Mutations at the interface of a nanobody designed against a DUF3052 domain-containing protein

Target, a DUF3052 domain-containing protein (possibly one domain of it): MIPESPLAKKMKIRPGRRVAVVNASAGHLEQLGPLPSGVEIKEALQGTFDWAQVFAQNRKELETVLPRAVRALKPEGLLWLSFPKGTSNIQTDLTWDKGWDSLRNHDLKWANLISVDATWSAFALRPYWLGESRQPSWV

Starting nanobody (VHH): EVQLVESGGGLVQPGGSLTLSCAASGFPFSTYYMAWYRQAPGKKRELVAYITDGGDTDYMKSVKGRFTISRDNAKNSVYLQMNSLRAEDTAVYYCAALKVETRPMYWGQGTLVTVSS

The two are predicted to dock like this:
């Protein structure tokens, strides 16, 4: 049995899950593997998924893909929104604390922030659980 | 009562180094993200660096390779090592604590860093 990659573990990919990764940076899918047993991975948002990761270089890219990603996410699913680090060479209006206004149209809890690699960070978001209190958000 | 107390500021020549410290109390430090902000005269406060509860970091472009943020959960402290200081780094530096879903919840009172010949 080959253990899952450190990144797959960090990003909480579970065995047997349907997973989408969209707009991935070069080498990302390789870094994400090996995956847990039984994971089904797609590079498109057709269907529904337990886990999704979307890369957006700027606000426009985020605004374009976000509605599709949310619609494709199962009610108990986890969505990762990957964006450029402040130290990357990517010029962008989507940063740690800016560019997230489009999220106010979706009812998602912001659950975590990680470093994906030298260029990318990612926020984890999920649907709220039934009866869960809404937290203030920066959007 | 929550307190964030910065120390380590002072006057330094260009090219010099300083270490800023922030001692935290009154909240569950290890579960919070910590950040350093700075505000130069006449400018808006800007994010310099952050460190998550898991130890992941990021920096503003102008300080990459010169500044390093770190934390010590046993001492409830966050640090900013500043090397190769430049005149444009002159500012009041603030320690801040936050959760991922909110803006900074707590602020320190600041420590002045002056980089001048």
């Amino acid at each position: 049995m080959i253990p899952e990659s450190p990144l797959a573990k960090k990003m909480k990919i579970r065995p047997g899950r349907r997973v989408a990764v969209v707009n991935a940076s070069a080498g990302h899918l390789e870094q994400l593997g090996p995956l847990p047993s039984g994971v089904e991975i797609k590079e498109a948002l057709q269907g529904t998924f337990d886990w999704a990761q979307v890369f957006a270089q700027n606000r426009k890219e985020l605004e374009t893909v976000l509605p599709r990603a949310v619609r494709a996410l199962k009610p108990e699913g986890l969505l990762w929104l990957s964006f450029p680090k402040g130290t990357s060479n990517i010029q962008t209006d989507l940063t740690w604390d800016k560019g997230w206004d489009s999220l106010r149209n979706h009812d998602l809890k912001w659950a975590n922030l990680i470093s994906v690699d030298a260029t990318w960070s990612a926020f984890a978001l999920r649907p709220y659980w039934l009866g869960e209190s809404r937290q203030p958000s920066w959007v | 009562e929550v307190q964030l107390v910065e120390s380590g500021g002072g006057l330094v020549q260009p090219g010099g180094s300083l270490t800023l410290s922030c001692a935290a109390s009154g909240f569950p430090f290890s579960t919070y993200y910590m950040a350093w902000y700075r505000q130069a005269p006449g400018k808006k406060r800007e994010l310099v660096a952050y460190i998550t509860d898991g130890g992941d970091t990021d920096y503003m472009k102008s300080v990459k390779g010169r500044f390093t943020i770190s934390r010590d959960n046993a001492k409830n402290s966050v640090y900013l090592q500043m090397n190769s200081l430049r005149a444009e780094d002159t500012a009041v530096y603030y320690c801040a604590a936050l959760k991922v879903e909110t803006r900074p919840m707590y602020w320190g009172q600041g420590t002045l860093v002056t980089v001048s010949s």

The site combines a stretch of target strand, W110 to S115, with neighboring loops. In the starting design, binder Y37, L47, Y50 and L98 surround target W96, while binder Y33, Y50 and T52 cover target L113. Binder D56 pairs with target K10, and binder D58, Y59, K61 and K64 line the target loop from K85 to S88. In CDR3, V100 rests on target W110 to N112, and E101 meets target Q135.

All structures and binding changes are computed from each variant's predicted interface, not measured. Numbering is sequential along each chain and follows no antibody scheme. Every mutation is in the binder, and the starting design is the first lead.

1. D56V replaces a CDR2 aspartate that forms a salt bridge with target K10, lies against target I114 and S115, and hydrogen bonds to the S115 backbone. The calculation strongly disfavors it, and the starting design remains the current lead. No reliable binding pose emerges. Valine can supply neither the charge nor a side-chain hydrogen bond, which probably accounts for the result.

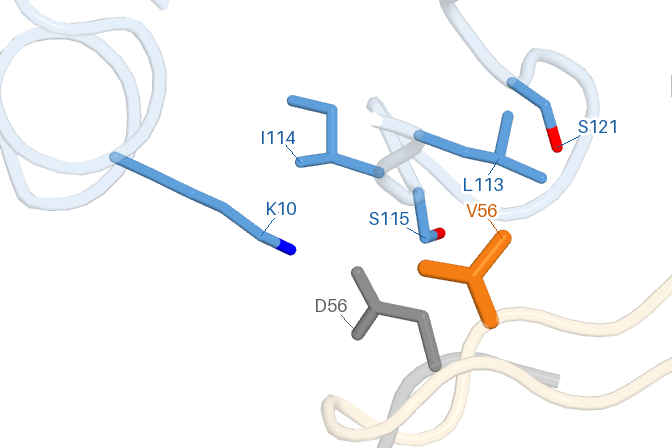
D56V, with the old side chain in gray, the new one in orange, and target K10, L113, I114, S115 and S121 in blue. The close-ups each come from a single predicted structure, whose polar contacts are dashed; the text counts only contacts that most of the models share.

2. D56T puts a small, neutral, polar residue in place of the same partner of target K10 and S115. The result is a large predicted loss, and the mutation is dropped. The nanobody cannot be placed with confidence, which suggests that a hydroxyl on a branched side chain is no substitute for the carboxylate.

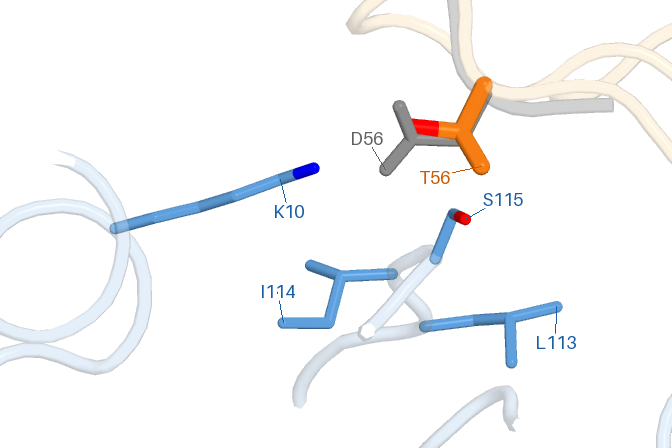
D56T, laid onto the earlier design's pose, with target K10, L113, I114 and S115.

3. D56E lengthens the acidic side chain facing target K10 and S115 by one methylene group. It is expected to reduce affinity sharply, so D56 stays. The pose is again uncertain. Because glutamate keeps the charge, the position seems to need aspartate's geometry as well, perhaps to reach the lysine and the strand backbone at once.

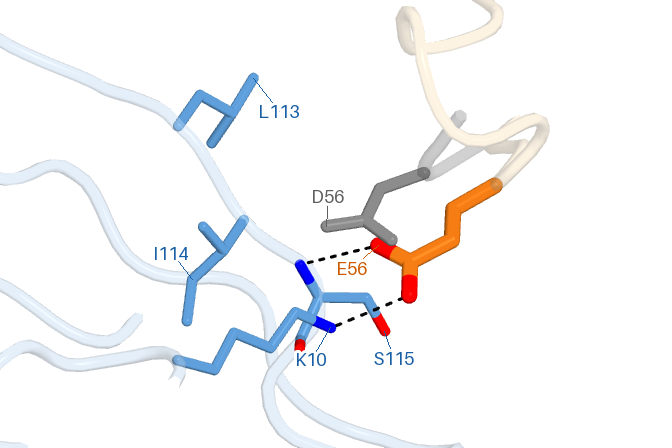
D56E beside target K10, L113, I114 and S115.

4. R103I changes a CDR3 arginine that only grazes target W138. The design is heavily disfavored by the calculation and is set aside. It yields no dependable pose, and the arginine's slight contact in the starting design does not explain so large an effect.

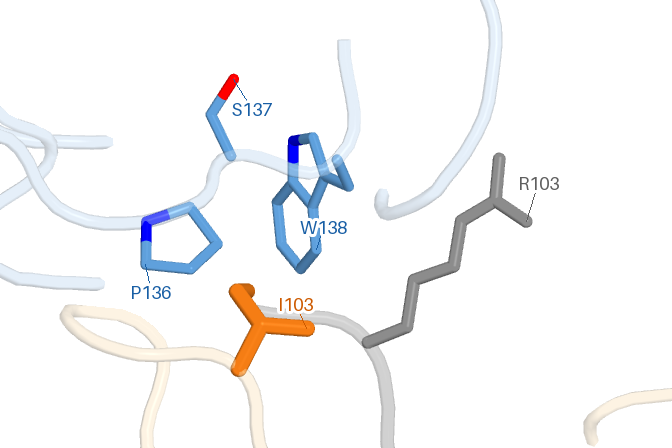
R103I, laid onto the earlier design's pose, with target P136, S137 and W138.

5. L98D exchanges the CDR3 leucine that sits against target W96 for an acid. A large loss is predicted, leaving the current lead unchanged. The new contacts cannot be assigned with confidence. A likely cause is that aspartate removes nonpolar surface from the tryptophan and brings a charge that is costly to bury.

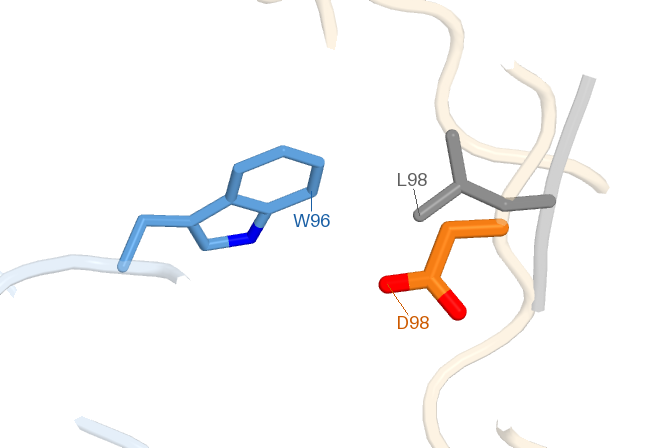
L98D beside target W96.

6. V100L enlarges the CDR3 residue lying on target W110, A111 and N112. The calculation favors it, and it becomes the current lead. Leucine keeps those contacts and also reaches target F123 and W138. Elsewhere, binder Y37 gains a hydrogen bond to target W96, while binder K61 loses one to the backbone of target S88. The longer side chain probably fills an aromatic patch that valine only partly covers.

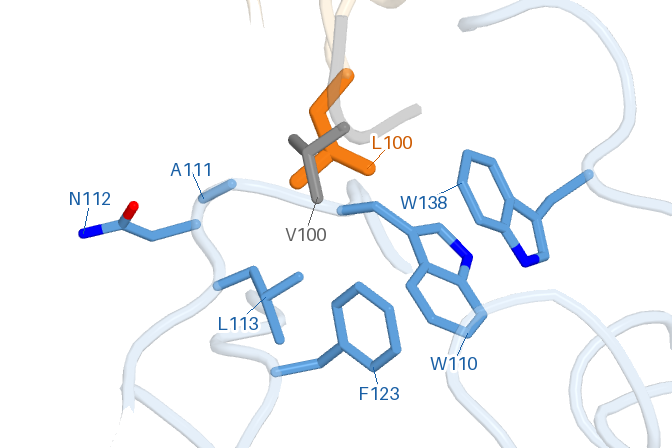
V100L among target W110, A111, N112, L113, F123 and W138.

7. P104K, added to V100L, replaces a CDR3 proline that has no consistent contact with the target. It is expected to enhance affinity, making V100L/P104K the current lead. The lysine lies against target W138, which binder L100 no longer touches. Binder T102 gains a backbone-to-backbone hydrogen bond with that tryptophan and a contact with target Q135. Binder Y37 now meets target D97, although binder K61 loses a backbone bond to target G86. Both the lysine's long aliphatic stem and the loop's release from proline's constraint may contribute.

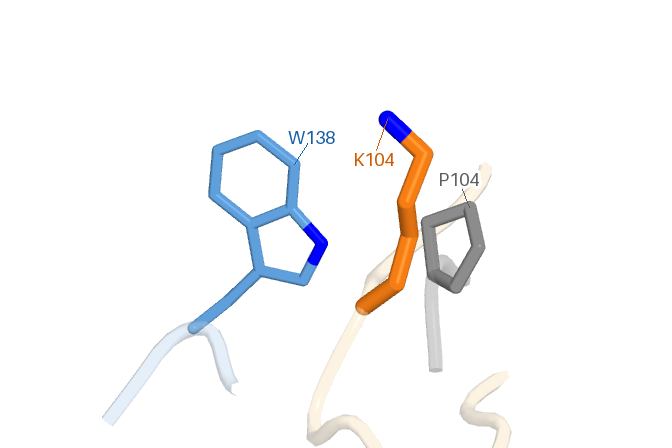
P104K beside target W138.

8. T102I alters the CDR3 threonine that touches target Q135 and bonds through its backbone to target W138. Predicted binding is essentially unchanged, and the mutation is not carried forward. Isoleucine still touches Q135, but the backbone bond is gone, as is the contact of binder K104 with W138. Neither interaction therefore appears indispensable, which argues against crediting them alone for the preceding gain.

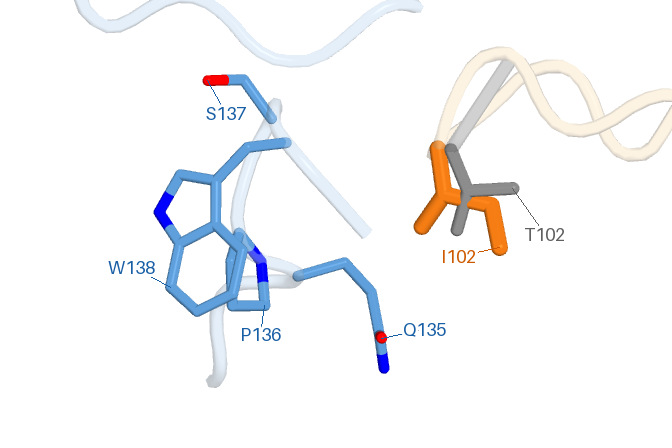
T102I with target Q135, P136, S137 and W138.

9. L100Y introduces an aromatic ring where leucine contacts target W110, N112 and F123. The predicted loss is large, and leucine is retained. Tyrosine keeps these neighbors, adds target A111 and hydrogen bonds to the N112 backbone. Further along CDR3, E101 trades its contact with target K109 for a backbone bond to target Q135, and T102 loses its hold on target Q135 and W138. The ring seems to fit only at the expense of the adjoining loop, so a residue can gain contacts while the design as a whole suffers.

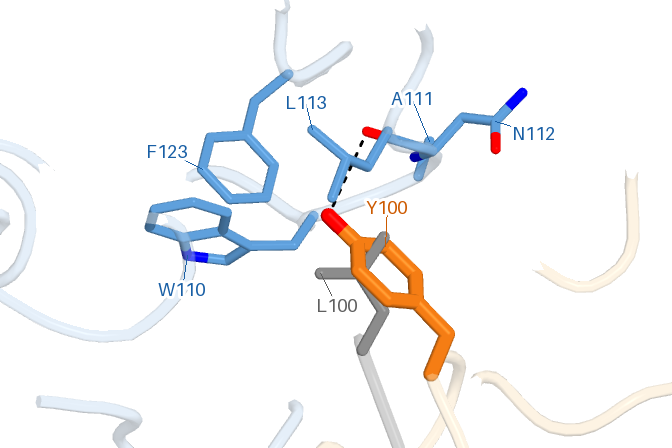
L100Y among target W110, A111, N112, L113 and F123.

10. Y59N shortens a CDR2 residue that leans on target T87 and shares a backbone hydrogen bond with it. The calculation shows no clear preference, and the current lead stands. Asparagine gives up the packing but keeps the bond, while binder D58 and K61 gain hydrogen bonds to target T87 and G86, respectively. The ring appears dispensable, possibly because the main chain and its neighbors hold this loop.

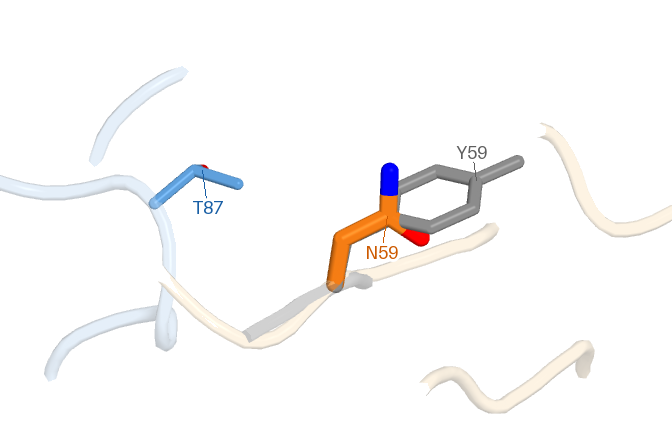
Y59N beside target T87.

11. Y50W enlarges the CDR2 aromatic that contacts target W96 and L113 and hydrogen bonds to target S121. Affinity is expected to stay about level, so tyrosine is kept. Tryptophan touches the same residues without the hydrogen bond, suggesting that aromatic packing matters more here than the hydroxyl.

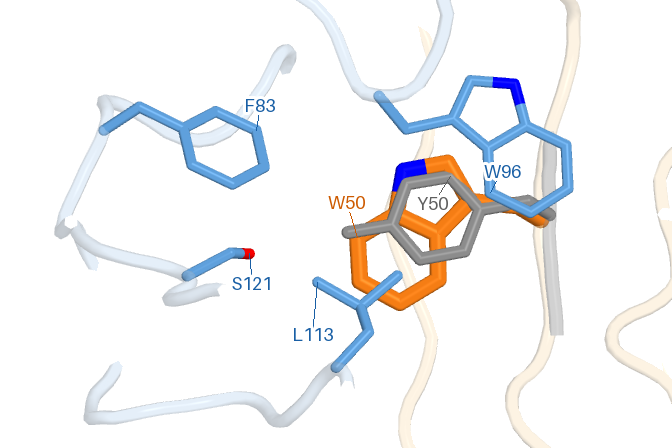
Y50W among target F83, W96, L113 and S121.

12. A35I adds bulk to a CDR1 alanine that touches target W96 in the current lead. The design is disfavored by the calculation and is not adopted. Isoleucine still meets the tryptophan, but binder Y33 no longer does, and binder Y37 loses its hydrogen bonds to target W96 and D97. New CDR3 contacts with target Q135 and P136 apparently do not compensate. The branched side chain probably crowds the space that receives W96.

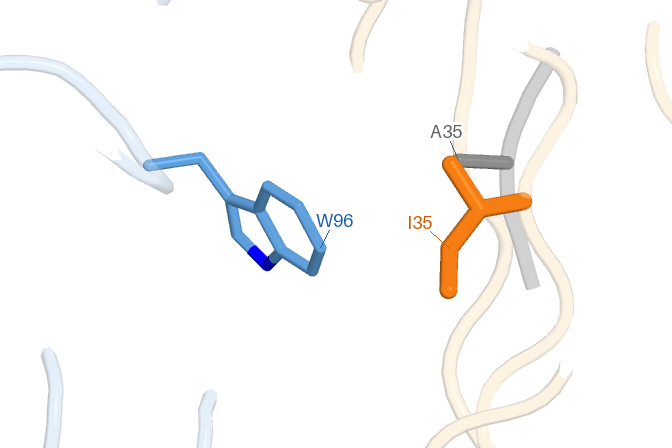
A35I beside target W96.

13. K104R swaps the lysine resting on target W138 for another long, basic residue. Neither a gain nor a loss is predicted, and lysine stays. Arginine makes the same contact, consistent with either side chain being able to lie along an indole ring.

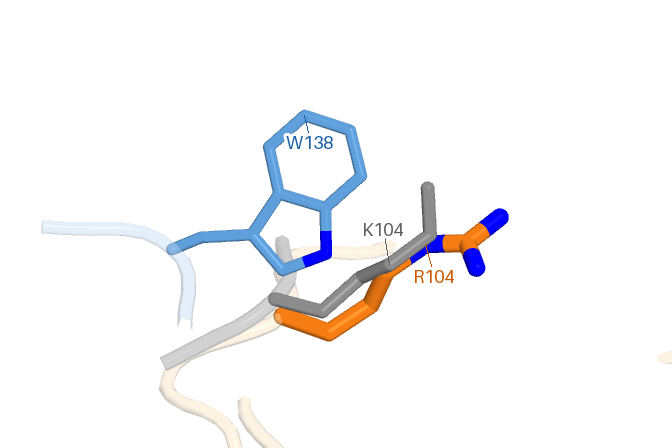
K104R beside target W138.

14. D58I replaces a CDR2 aspartate that sits against target K85 and hydrogen bonds to the backbone of target G86. A steep reduction in affinity is expected, and the current lead is kept. Isoleucine touches K85 but cannot make the hydrogen bond. Binder Y50 also loses its bond to target S121, and binder D56 its packing against target I114 and S115. The aspartate may help align CDR2 as a whole.

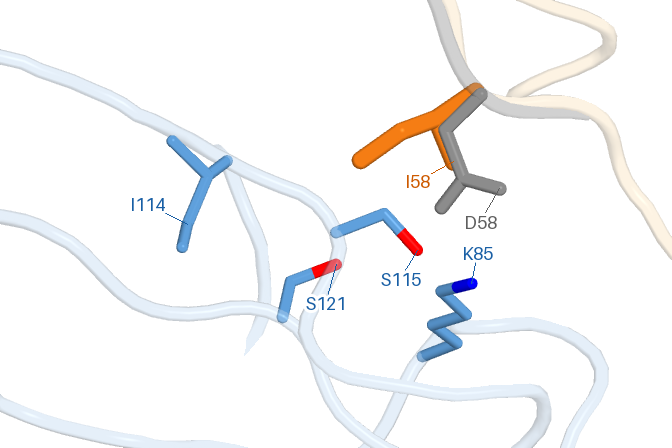
D58I, with the old binder laid onto the new pose, near target K85, I114, S115 and S121.

15. Y50D substitutes a short acid for the tyrosine that spans target W96, L113 and S121. The calculation strongly disfavors the change, which is discarded. Aspartate reaches only W96, and the nanobody shifts on the target. Binder L47 now meets target G86 and T87, and binder D58 forms a salt bridge with target K85, but binder Y37 loses its bonds to target W96 and D97. Given the tolerance of Y50W, a large ring is probably what seats this face.

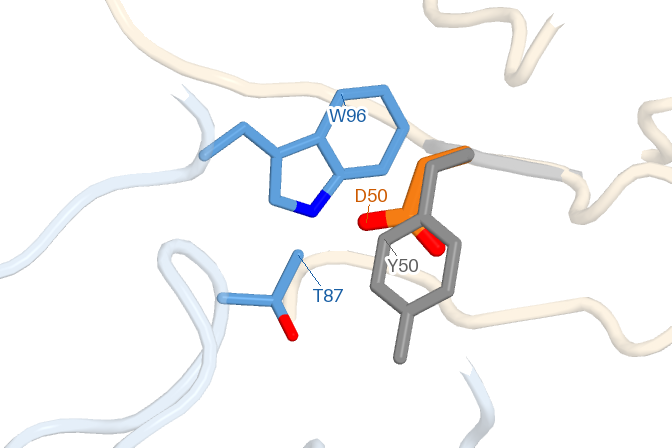
Y50D, with the old binder laid onto the new pose, near target T87 and W96.

16. L100I moves the branch point of the side chain that contacts target W110, N112 and F123. The predicted effect is neutral, and the current lead holds. Isoleucine preserves those contacts and adds target A111. Taken with the other variants here, this points to a preference for an aliphatic residue larger than valine and less bulky than tyrosine.

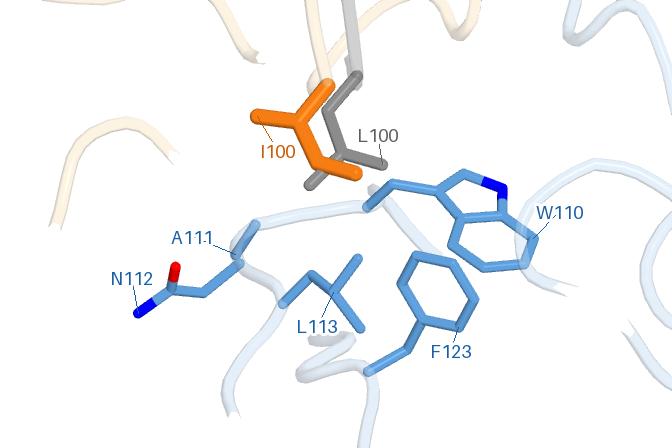
L100I among target W110, A111, N112, L113 and F123.

17. D58P puts proline in place of the aspartate that engages target K85 and the G86 backbone. It brings a large predicted loss and is not retained. Proline contacts target I114 and S115 instead. Binder Y59 loses its backbone bond to target T87, binder K64 its contact with the same residue, and binder T102 its bond to target W138. As with D58I, removing the polar anchor is the likely cause, perhaps compounded by proline's rigid backbone.

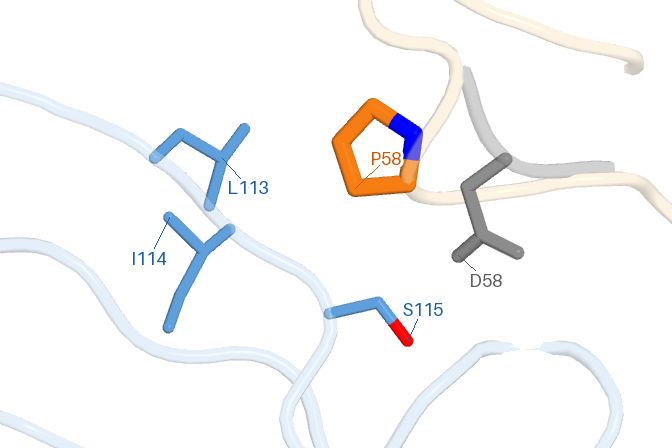
D58P, with the old binder laid onto the new pose, near target L113, I114 and S115.

The best design overall is V100L/P104K, which the calculation strongly favors over the start and whose interface is predicted with confidence.

Final nanobody: EVQLVESGGGLVQPGGSLTLSCAASGFPFSTYYMAWYRQAPGKKRELVAYITDGGDTDYMKSVKGRFTISRDNAKNSVYLQMNSLRAEDTAVYYCAALKLETRKMYWGQGTLVTVSS

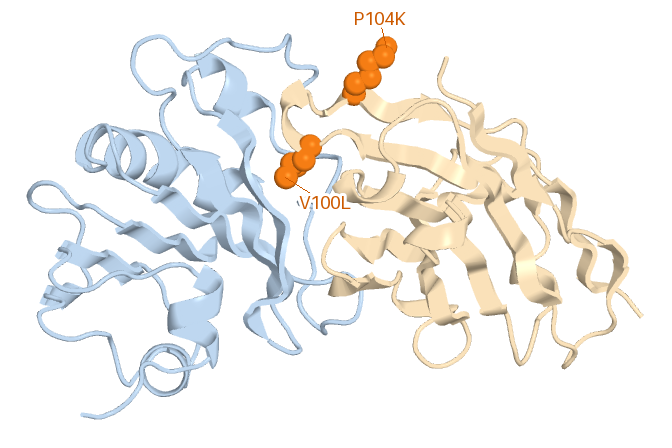
The final complex, with the target in pale blue, the binder in pale orange, and the side chains changed by V100L/P104K as orange spheres.

The predictions favor a binder that encloses target W96 and L113 in aromatic and aliphatic side chains. On the binder, this means a large ring at position 50 (tyrosine or tryptophan), a nonpolar residue such as leucine at 98, and a small one at 35 that leaves Y33 and Y37 their contacts. Beside this core, they favor aspartate at 56, facing target K10 and S115, and at 58, facing target K85 and G86.

In CDR3, the predictions favor leucine or isoleucine at 100, against target W110 and F123, and lysine or arginine over proline at 104, beside target W138. Binder R103 is best retained: in the final model it bonds to the backbone of target W96 and touches target W110, W138 and V139. Binder positions 59 and 102 each tolerate the one substitution tried. The changes to avoid, all expected to reduce affinity, are acids at 50 or 98, added bulk at 35, tyrosine at 100, isoleucine at 103, and replacement of D56 or D58, even by glutamate in the case of D56.